# Fitting an antibody to the loops of a Flavobacteriaceae hydrolase

A site made mostly of loops poses a mixed chemical problem. On this hydrolase from Flavobacteriaceae, charged side chains and exposed backbone lie near aromatic and aliphatic groups. An antibody must cover the greasy parts while replacing the hydrogen bonds that buried polar groups would otherwise make with water.

Target sequence, possibly one domain of the enzyme: MEKNQVYHDTISNLRDEVLALSEFKLDHTEAALSYFEDRGYKVSELIPFIKDEIYELNVMKGEEHPLIPYASMTGGKMLINSIRLLNHKWIIANFSDGKYWGELLIGYEITEDEQLKFKLIDSFLYPTQ

Starting antibody Fv: VH: EVQLVESGGGLVQPGGSLRLSCAASGFTLRGYIMHWVRQAPGKGLEWVAATDPEHGLTTYADSVKGRFTISADTSKNTAYLQMNSLRAEDTAVYYCARYASTTTTYFEYWGQGTLVTVSS VL: DIQMTQSPSSLSASVGDRVTITCRASQSIDDFLAWYQQKPGKAPKLLIYSADNLQSGVPSRFSGSRSGTDFTLTISSLQPEDFATYYCQQYYNGLTFGQGTKVEIK

The predicted pose of the binder on its target:
Amino acid sequence: MEKNQVYHDTISNLRDEVLALSEFKLDHTEAALSYFEDRGYKVSELIPFIKDEIYELNVMKGEEHPLIPYASMTGGKMLINSIRLLNHKWIIANFSDGKYWGELLIGYEITEDEQLKFKLIDSFLYPTQ
Amino acid sequence: EVQLVESGGGLVQPGGSLRLSCAASGFTLRGYIMHWVRQAPGKGLEWVAATDPEHGLTTYADSVKGRFTISADTSKNTAYLQMNSLRAEDTAVYYCARYASTTTTYFEYWGQGTLVTVSS
Amino acid sequence: DIQMTQSPSSLSASVGDRVTITCRASQSIDDFLAWYQQKPGKAPKLLIYSADNLQSGVPSRFSGSRSGTDFTLTISSLQPEDFATYYCQQYYNGLTFGQGTKVEIK
Repeated sequence: MEKNQVYHDTISNLRDEVLALSEFKLDHTEAALSYFEDRGYKVSELIPFIKDEIYELNVMKGEEHPLIPYASMTGGKMLINSIRLLNHKWIIANFSDGKYWGELLIGYEITEDEQLKFKLIDSFLYPTQ
Repeated sequence: EVQLVESGGGLVQPGGSLRLSCAASGFTLRGYIMHWVRQAPGKGLEWVAATDPEHGLTTYADSVKGRFTISADTSKNTAYLQMNSLRAEDTAVYYCARYASTTTTYFEYWGQGTLVTVSS
Repeated sequence: DIQMTQSPSSLSASVGDRVTITCRASQSIDDFLAWYQQKPGKAPKLLIYSADNLQSGVPSRFSGSRSGTDFTLTISSLQPEDFATYYCQQYYNGLTFGQGTKVEIK
């Protein structure tokens, strides 16, 4: 009885936490899913595709990252290292050079001719403490 | 017409302290990472320290950590290098330098340098 | 740390000579390499960035190239104003300079 009640309470608490943590995710936002599905896209395939396209920006030739507006203080390259699609318009990403890090707010769209485009909306660097 | 002008060099005894200044003109210092690079007499260039005044970030070469402090006063458009516990091997011409842009990491702009001599 | 080994440490050349200076990185640094010219009593002057891009206002007789971790600065026809010390600098991880190459009048 006591062990079974603790397991059920734990499962219920974990489910509530998962629901809260799923807020602001494209694949858990019905209106954003409908936006893409109404246009013929399968969101389960679109999300990894968009993430891969963003990660490919890390390996573009040149010193400058097309979406990261900061130079490293000790040389090197700022790279995007995590990505979450929030909805059908916005992406949040983390970036770092291994010592300093920050966040990007990225706008995206798939045009009528099926071209994926990104635009930096805003960004910041975290202080070192 | 970016210009960097260092000052504050001089003769100091080992264990002493000295403060260098880098007065910037032709740009707003707050938006750029500022650096100090030094050159011992007859030797090559060595990076010393950097500051990002806008984001309050600093970093140092291992050879100067704990002894040197880089800072900036954005209202005076000036960067500083506070040098404490000076040693003979700190004898050098000290240049301030700025990256070519806010997104590149090679030095286009340099001051004329200021000589620091540490000897007894 | 990434070490930059520059060679030769000095060379003697005549006006009109082709001069080649090399810099080797201890590990891969992609194209993140700059070349600087320094005359006595003066600050370094940027010549080349990204291994082979000529800085604005630098004469076309200067060029840079890369083969793996080996980088080369070439002066195709040395001029009197080119007698100076040349430094490479990597900016891939940290900011490390080569020890310099002094180019002298023969």

All structures and outcomes here were predicted by computer, and none was measured in an experiment. Numbering runs sequentially along each chain, with antibody residues marked VH or VL.

## The VH loops across the site

The first candidate combined three VH mutations, D to I at position 52 in CDR-H2, plus Y to H at position 99 and T to V at position 102 in CDR-H3, and underperformed the start in silico. Originally, VH D52 grazed target M73 and L125, VH Y99 hydrogen-bonded to the backbone of target S72 and M73, and VH T102 paired its backbone with that of target A71. The candidate could not be placed reliably, so the cause remained unclear.

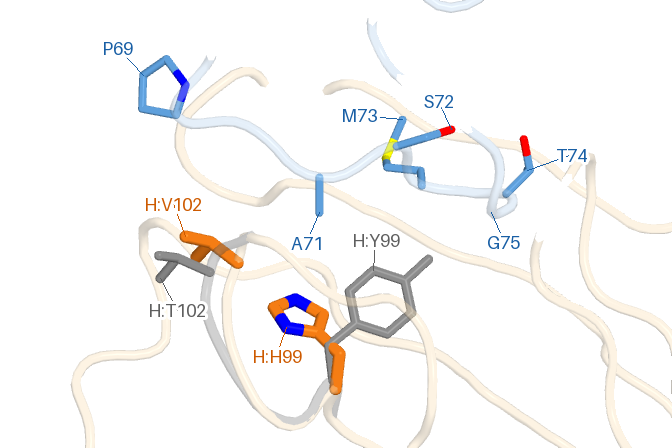
VH Y to H at position 99 and T to V at position 102, overlaid on the earlier pose near target A71, S72 and M73, with old side chains gray, new ones orange and target residues blue. These views use one predicted model apiece and draw its polar contacts as dashes; the text follows the consensus of the predictions, so the two can differ.

Changing D to L at position 52 and T to S at position 103 in VH, with L to A at position 95 in VL, also underperformed. In the start, VH T103 in CDR-H3 hydrogen-bonded to target E64 and touched P69, while VL L95 in CDR-L3 rested against target T74 and G75. Again, no dependable pose emerged to explain the loss.

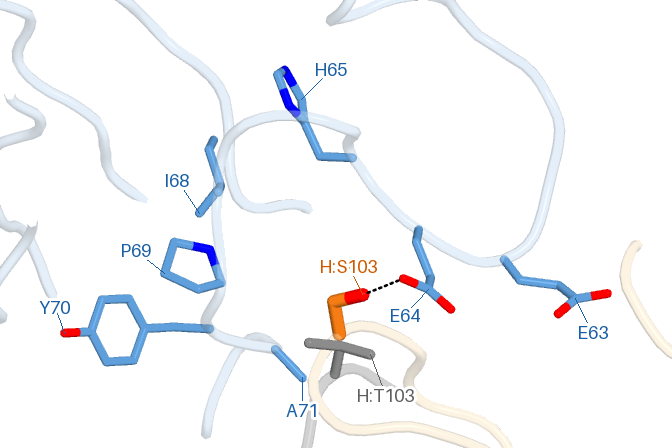
VH T to S at position 103, near target E64, I68 and P69.

With H to F at position 55 in VH, the next candidate outperformed the start and became the best design so far. This CDR-H2 histidine had lain against target Y70 and L125. Phenylalanine kept both and reached target F124, while VH L57 traded target T128 for L125. A nonpolar ring probably suited this hydrophobic patch better than a polar imidazole.

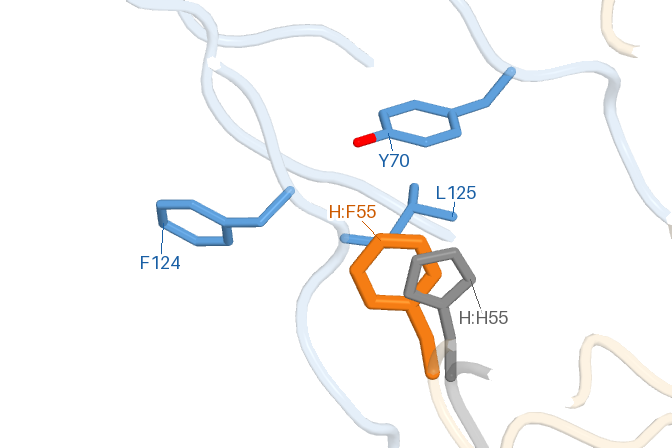
VH H to F at position 55, with target Y70, F124 and L125.

In CDR-H3, Y to H at position 106 of VH outperformed that design and was also kept. Tyrosine had simply leaned on target E63, whereas histidine added a hydrogen bond, as did the backbone of neighboring VH T105. Better polar partners for the glutamate plausibly outweighed a lost contact between VH T59 and target T74.

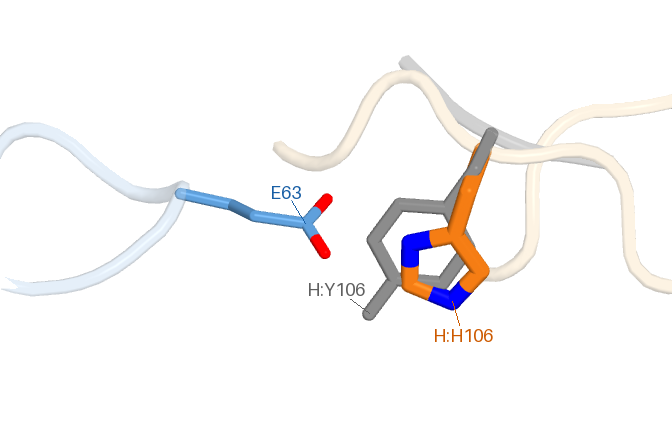
VH Y to H at position 106, beside target E63.

## In and around CDR-H2

Mutating D to F at position 52 in VH performed about level with the best design so far and was set aside. The ring settled against target Y70, M73 and L125, where aspartate had only brushed the latter two. Other contacts came and went, including the loss of one between VH A50 and target M73, so the changes may have offset each other.

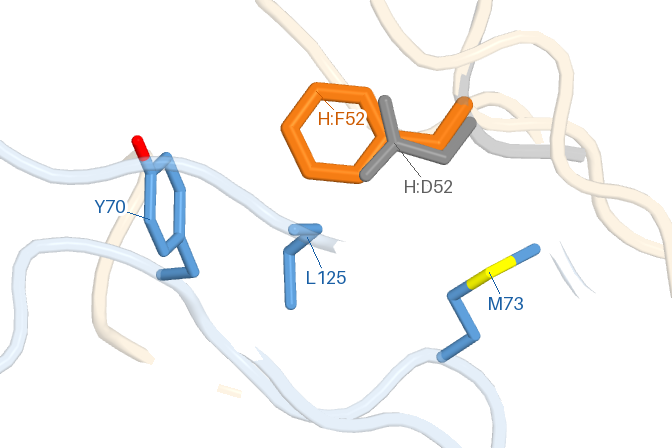
VH D to F at position 52, with target Y70, M73 and L125.

G to E at position 56 in VH made little difference in silico and was not retained. Neither residue held a lasting contact with the target, which may explain why the added charge was tolerated.

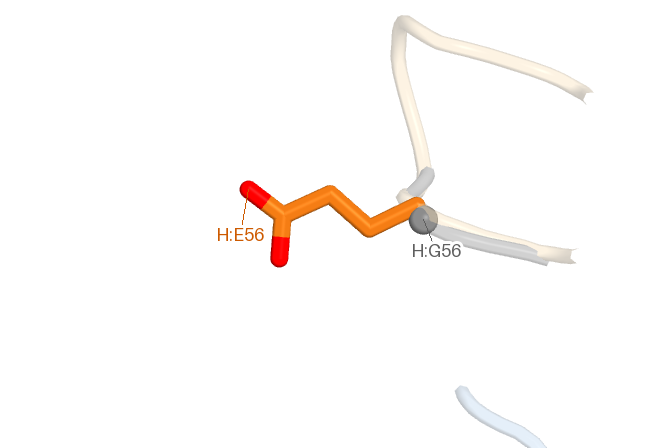
VH G to E at position 56, with no target residue close enough to draw.

A candidate with D to G at position 52 in VH underperformed. Glycine only skimmed target M73, and although VH P53 picked up target Y70 and L125, VH F55 lost target Y70 and F124. A side chain here may help hold the loop in shape even when it hardly meets the target.

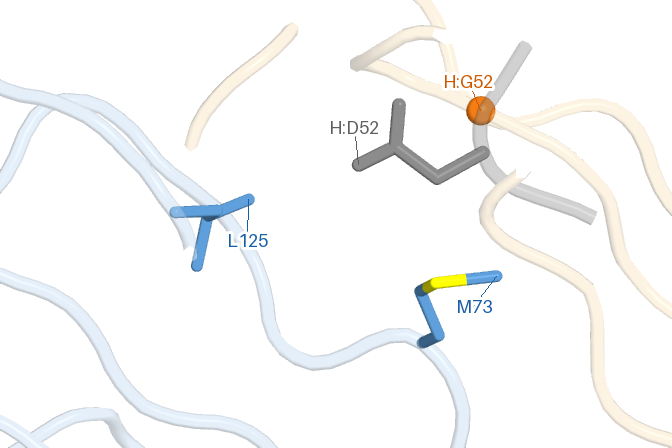
VH D to G at position 52, near target M73 and L125.

VH D to F at position 52 returned alongside two CDR-H3 mutations, T to Q at position 102 and E to L at position 108, and the trio outperformed the best design so far. All three were carried forward. VH F52 now lay against target Y70 and L125, VH Q102 preserved the backbone bond to target A71, and VH position 108 had no stable target contact before or after. Since the phenylalanine alone had been neutral, the gain presumably involved its companions, but the contacts did not show how.

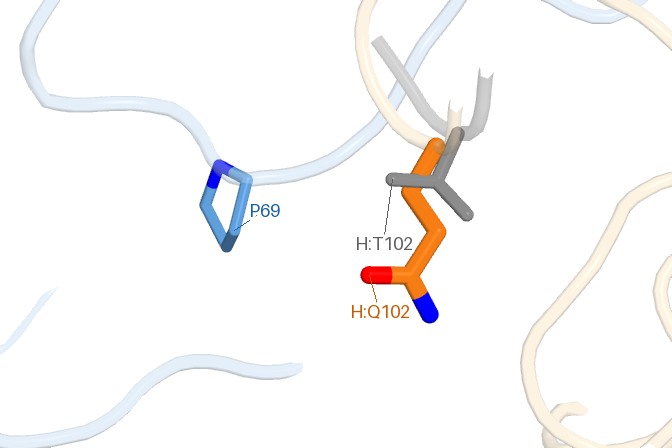
VH T to Q at position 102, near target P69.

Together, I to L at position 33 and F to Y at position 55 in VH, plus Y to L at position 92 in VL, underperformed the updated design. VH L33 in CDR-H1 still touched target A71 and M73, and VL L92 in CDR-L3 kept the backbone bond to target G76. VH Y55 retained the ring's packing and even added a hydrogen bond to target Y70. These contacts left the decline unexplained.

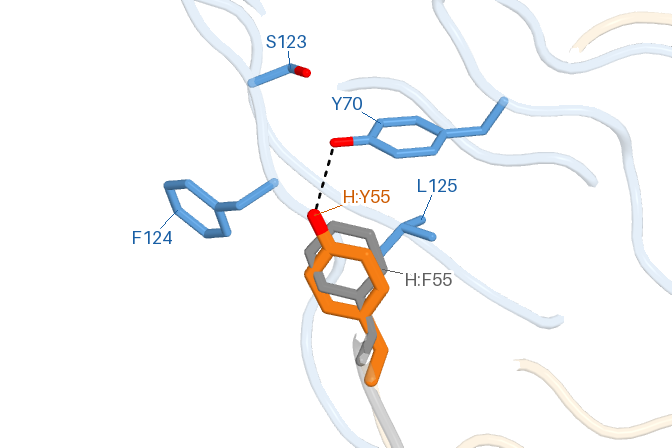
VH F to Y at position 55, with target Y70, F124 and L125.

## The VL side of the interface

In the VL framework, Y to F at position 49 roughly matched the best design so far and was not adopted. Either ring made only glancing contact with target E63, suggesting that the hydroxyl contributed little.

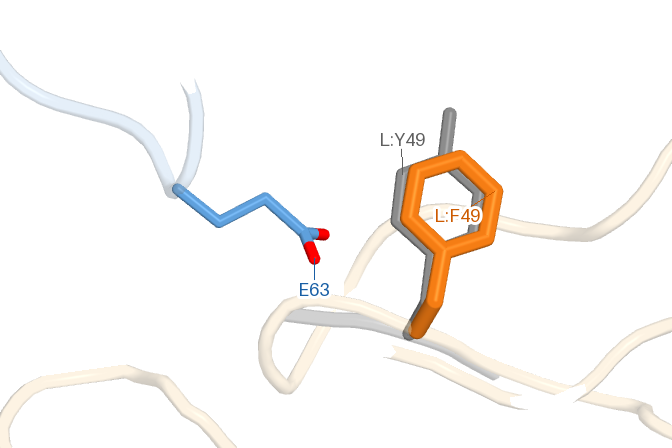
VL Y to F at position 49, beside target E63.

The result was similarly flat for G to T at position 94 in VL, so glycine stayed. This CDR-L3 position bonded to target T74 from backbone to backbone, an interaction that needs no particular side chain and survived the swap.

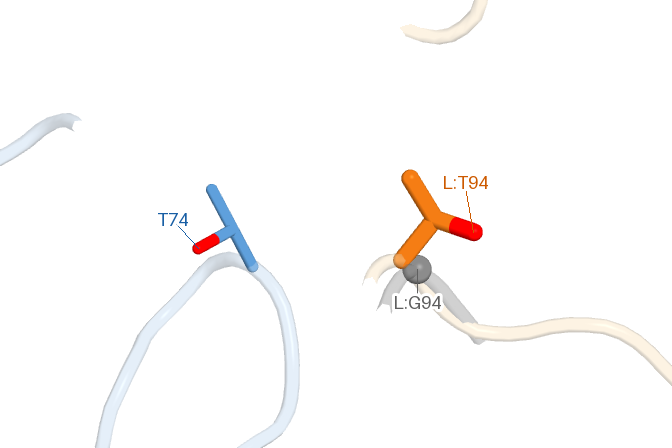
VL G to T at position 94, beside target T74.

Next door, L to V at position 95 in VL underperformed in silico. By this stage the leucine only brushed target M73 and G75, and the shorter valine made no persistent target contact. Leucine's extra reach may have filled useful space or supported the loop.

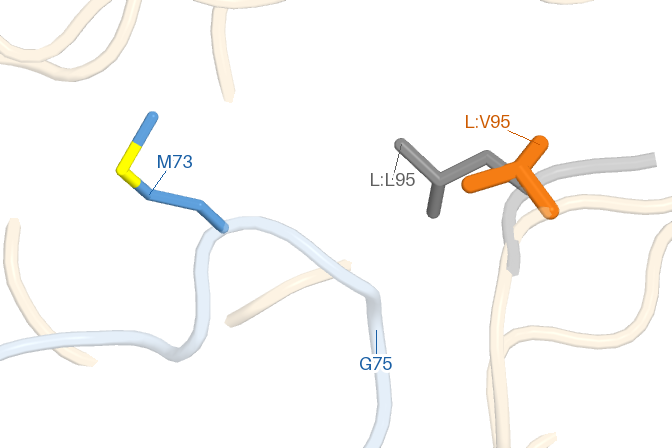
VL L to V at position 95, with target M73 and G75.

## The acidic loop and the surface around target M73

S to T at position 101 in VH left performance essentially unchanged and was dropped. In this CDR-H3 position, both residues sat at the fringe of target E64, and the extra methyl group apparently added little.

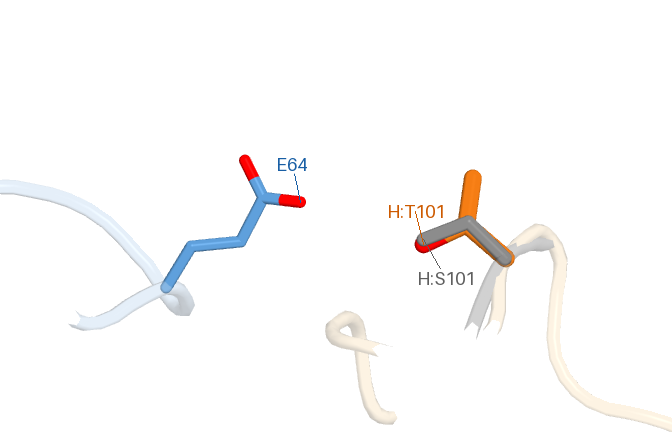
VH S to T at position 101, near target E64.

Another candidate joined T to N at position 51 and T to I at position 59 in VH with Y to W at position 91 in VL, and it underperformed. In CDR-H2, VH position 51 remained marginal to target M73, while VH I59 gained packing against target T74 and Y100 but gave up the hydrogen bond to K99. In CDR-L3, VL W91 kept the backbone bond to target G76 but lost tyrosine's hydrogen bond to E63. Target E63 also lost its bond to VL S50 and its packing against VH H106. Sacrificing polar partners was a plausible cost, though no single mutation could be blamed.

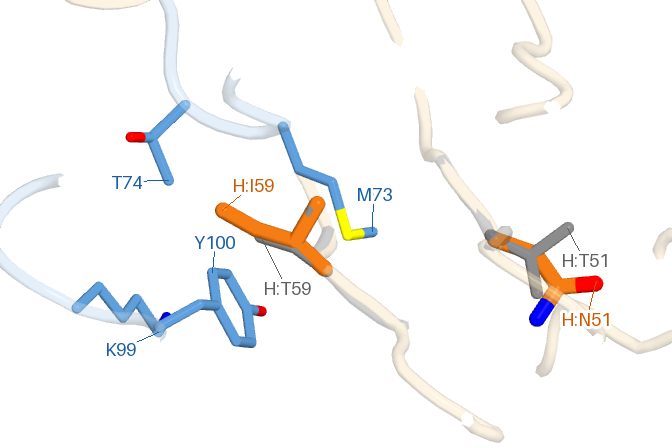
VH T to I at position 59 and T to N at position 51, with target M73, T74, K99 and Y100.

Within VH CDR-H3, Q to L at position 102, T to K at position 104 and H to L at position 106 together underperformed by a wide margin. VH L102 kept its backbone bond and reached target Y70, while VH K104 formed a salt bridge with target E64 but left E63. Target E63 also lost its hydrogen bonds to VH position 106 and the VH T105 backbone. Those bonds had appeared with the earlier histidine gain, making their loss a reasonable but unproven explanation.

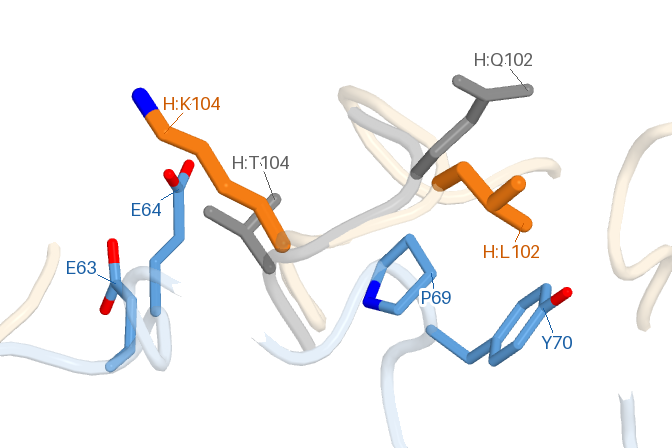
VH T to K at position 104 and Q to L at position 102, with target E63, E64, P69 and Y70.

On its own, L to E at position 57 in VH heavily underperformed the best design so far. This CDR-H2 leucine had nestled among target M73, Y100, L125 and P127. Glutamate hydrogen-bonded to target T128 but lost L125 and P127. Moving a carboxylate from water into greasy surroundings is costly, and the new bonds probably could not repay that cost.

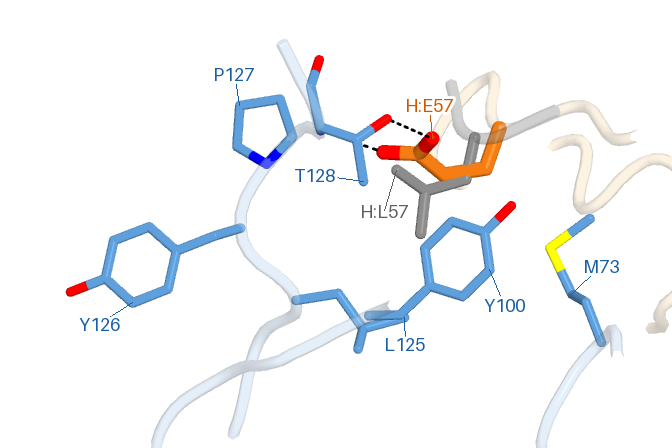
VH L to E at position 57, with target M73, Y100, L125, P127 and T128.

## The interface as a whole

The best design overall far outperformed the start in silico, with a confidently predicted interface. Its mutations were all in VH: D to F at position 52, H to F at position 55, T to Q at position 102, Y to H at position 106 and E to L at position 108.

Final sequence: VH: EVQLVESGGGLVQPGGSLRLSCAASGFTLRGYIMHWVRQAPGKGLEWVAATFPEFGLTTYADSVKGRFTISADTSKNTAYLQMNSLRAEDTAVYYCARYASQTTTHFLYWGQGTLVTVSS VL: DIQMTQSPSSLSASVGDRVTITCRASQSIDDFLAWYQQKPGKAPKLLIYSADNLQSGVPSRFSGSRSGTDFTLTISSLQPEDFATYYCQQYYNGLTFGQGTKVEIK

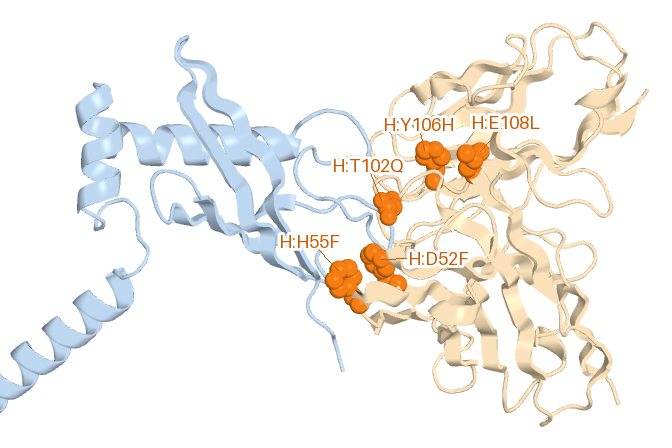
The final complex, with the target pale blue, the antibody pale orange and side chains that differ from the start as orange spheres.

Against the target's hydrophobic surface, the predictions favored nonpolar side chains: phenylalanine at VH 55 for target Y70, F124 and L125, and leucine at VH 57 for target M73, Y100, L125 and P127. VH 52 accepted aspartate or phenylalanine. Around target E63, they favored hydrogen-bond donors, most clearly histidine at VH 106, accompanied in the model by VH T105, VL S50 and VL Y91.

Elsewhere, the modelled interface rested on small hydroxyl side chains, VH T59 for target K99 and VH T103 for target E64. It also held the target backbone between A71 and G76 through VH Y99 and the backbones of VH 102 and VL 91, 92 and 94.

The predictions argued against glutamate at VH 57, glycine at VH 52, a shorter side chain at VL 95, and combinations that strip hydrogen bonds from target E63. They favored a binder that keeps the greasy patch covered and that glutamate well partnered.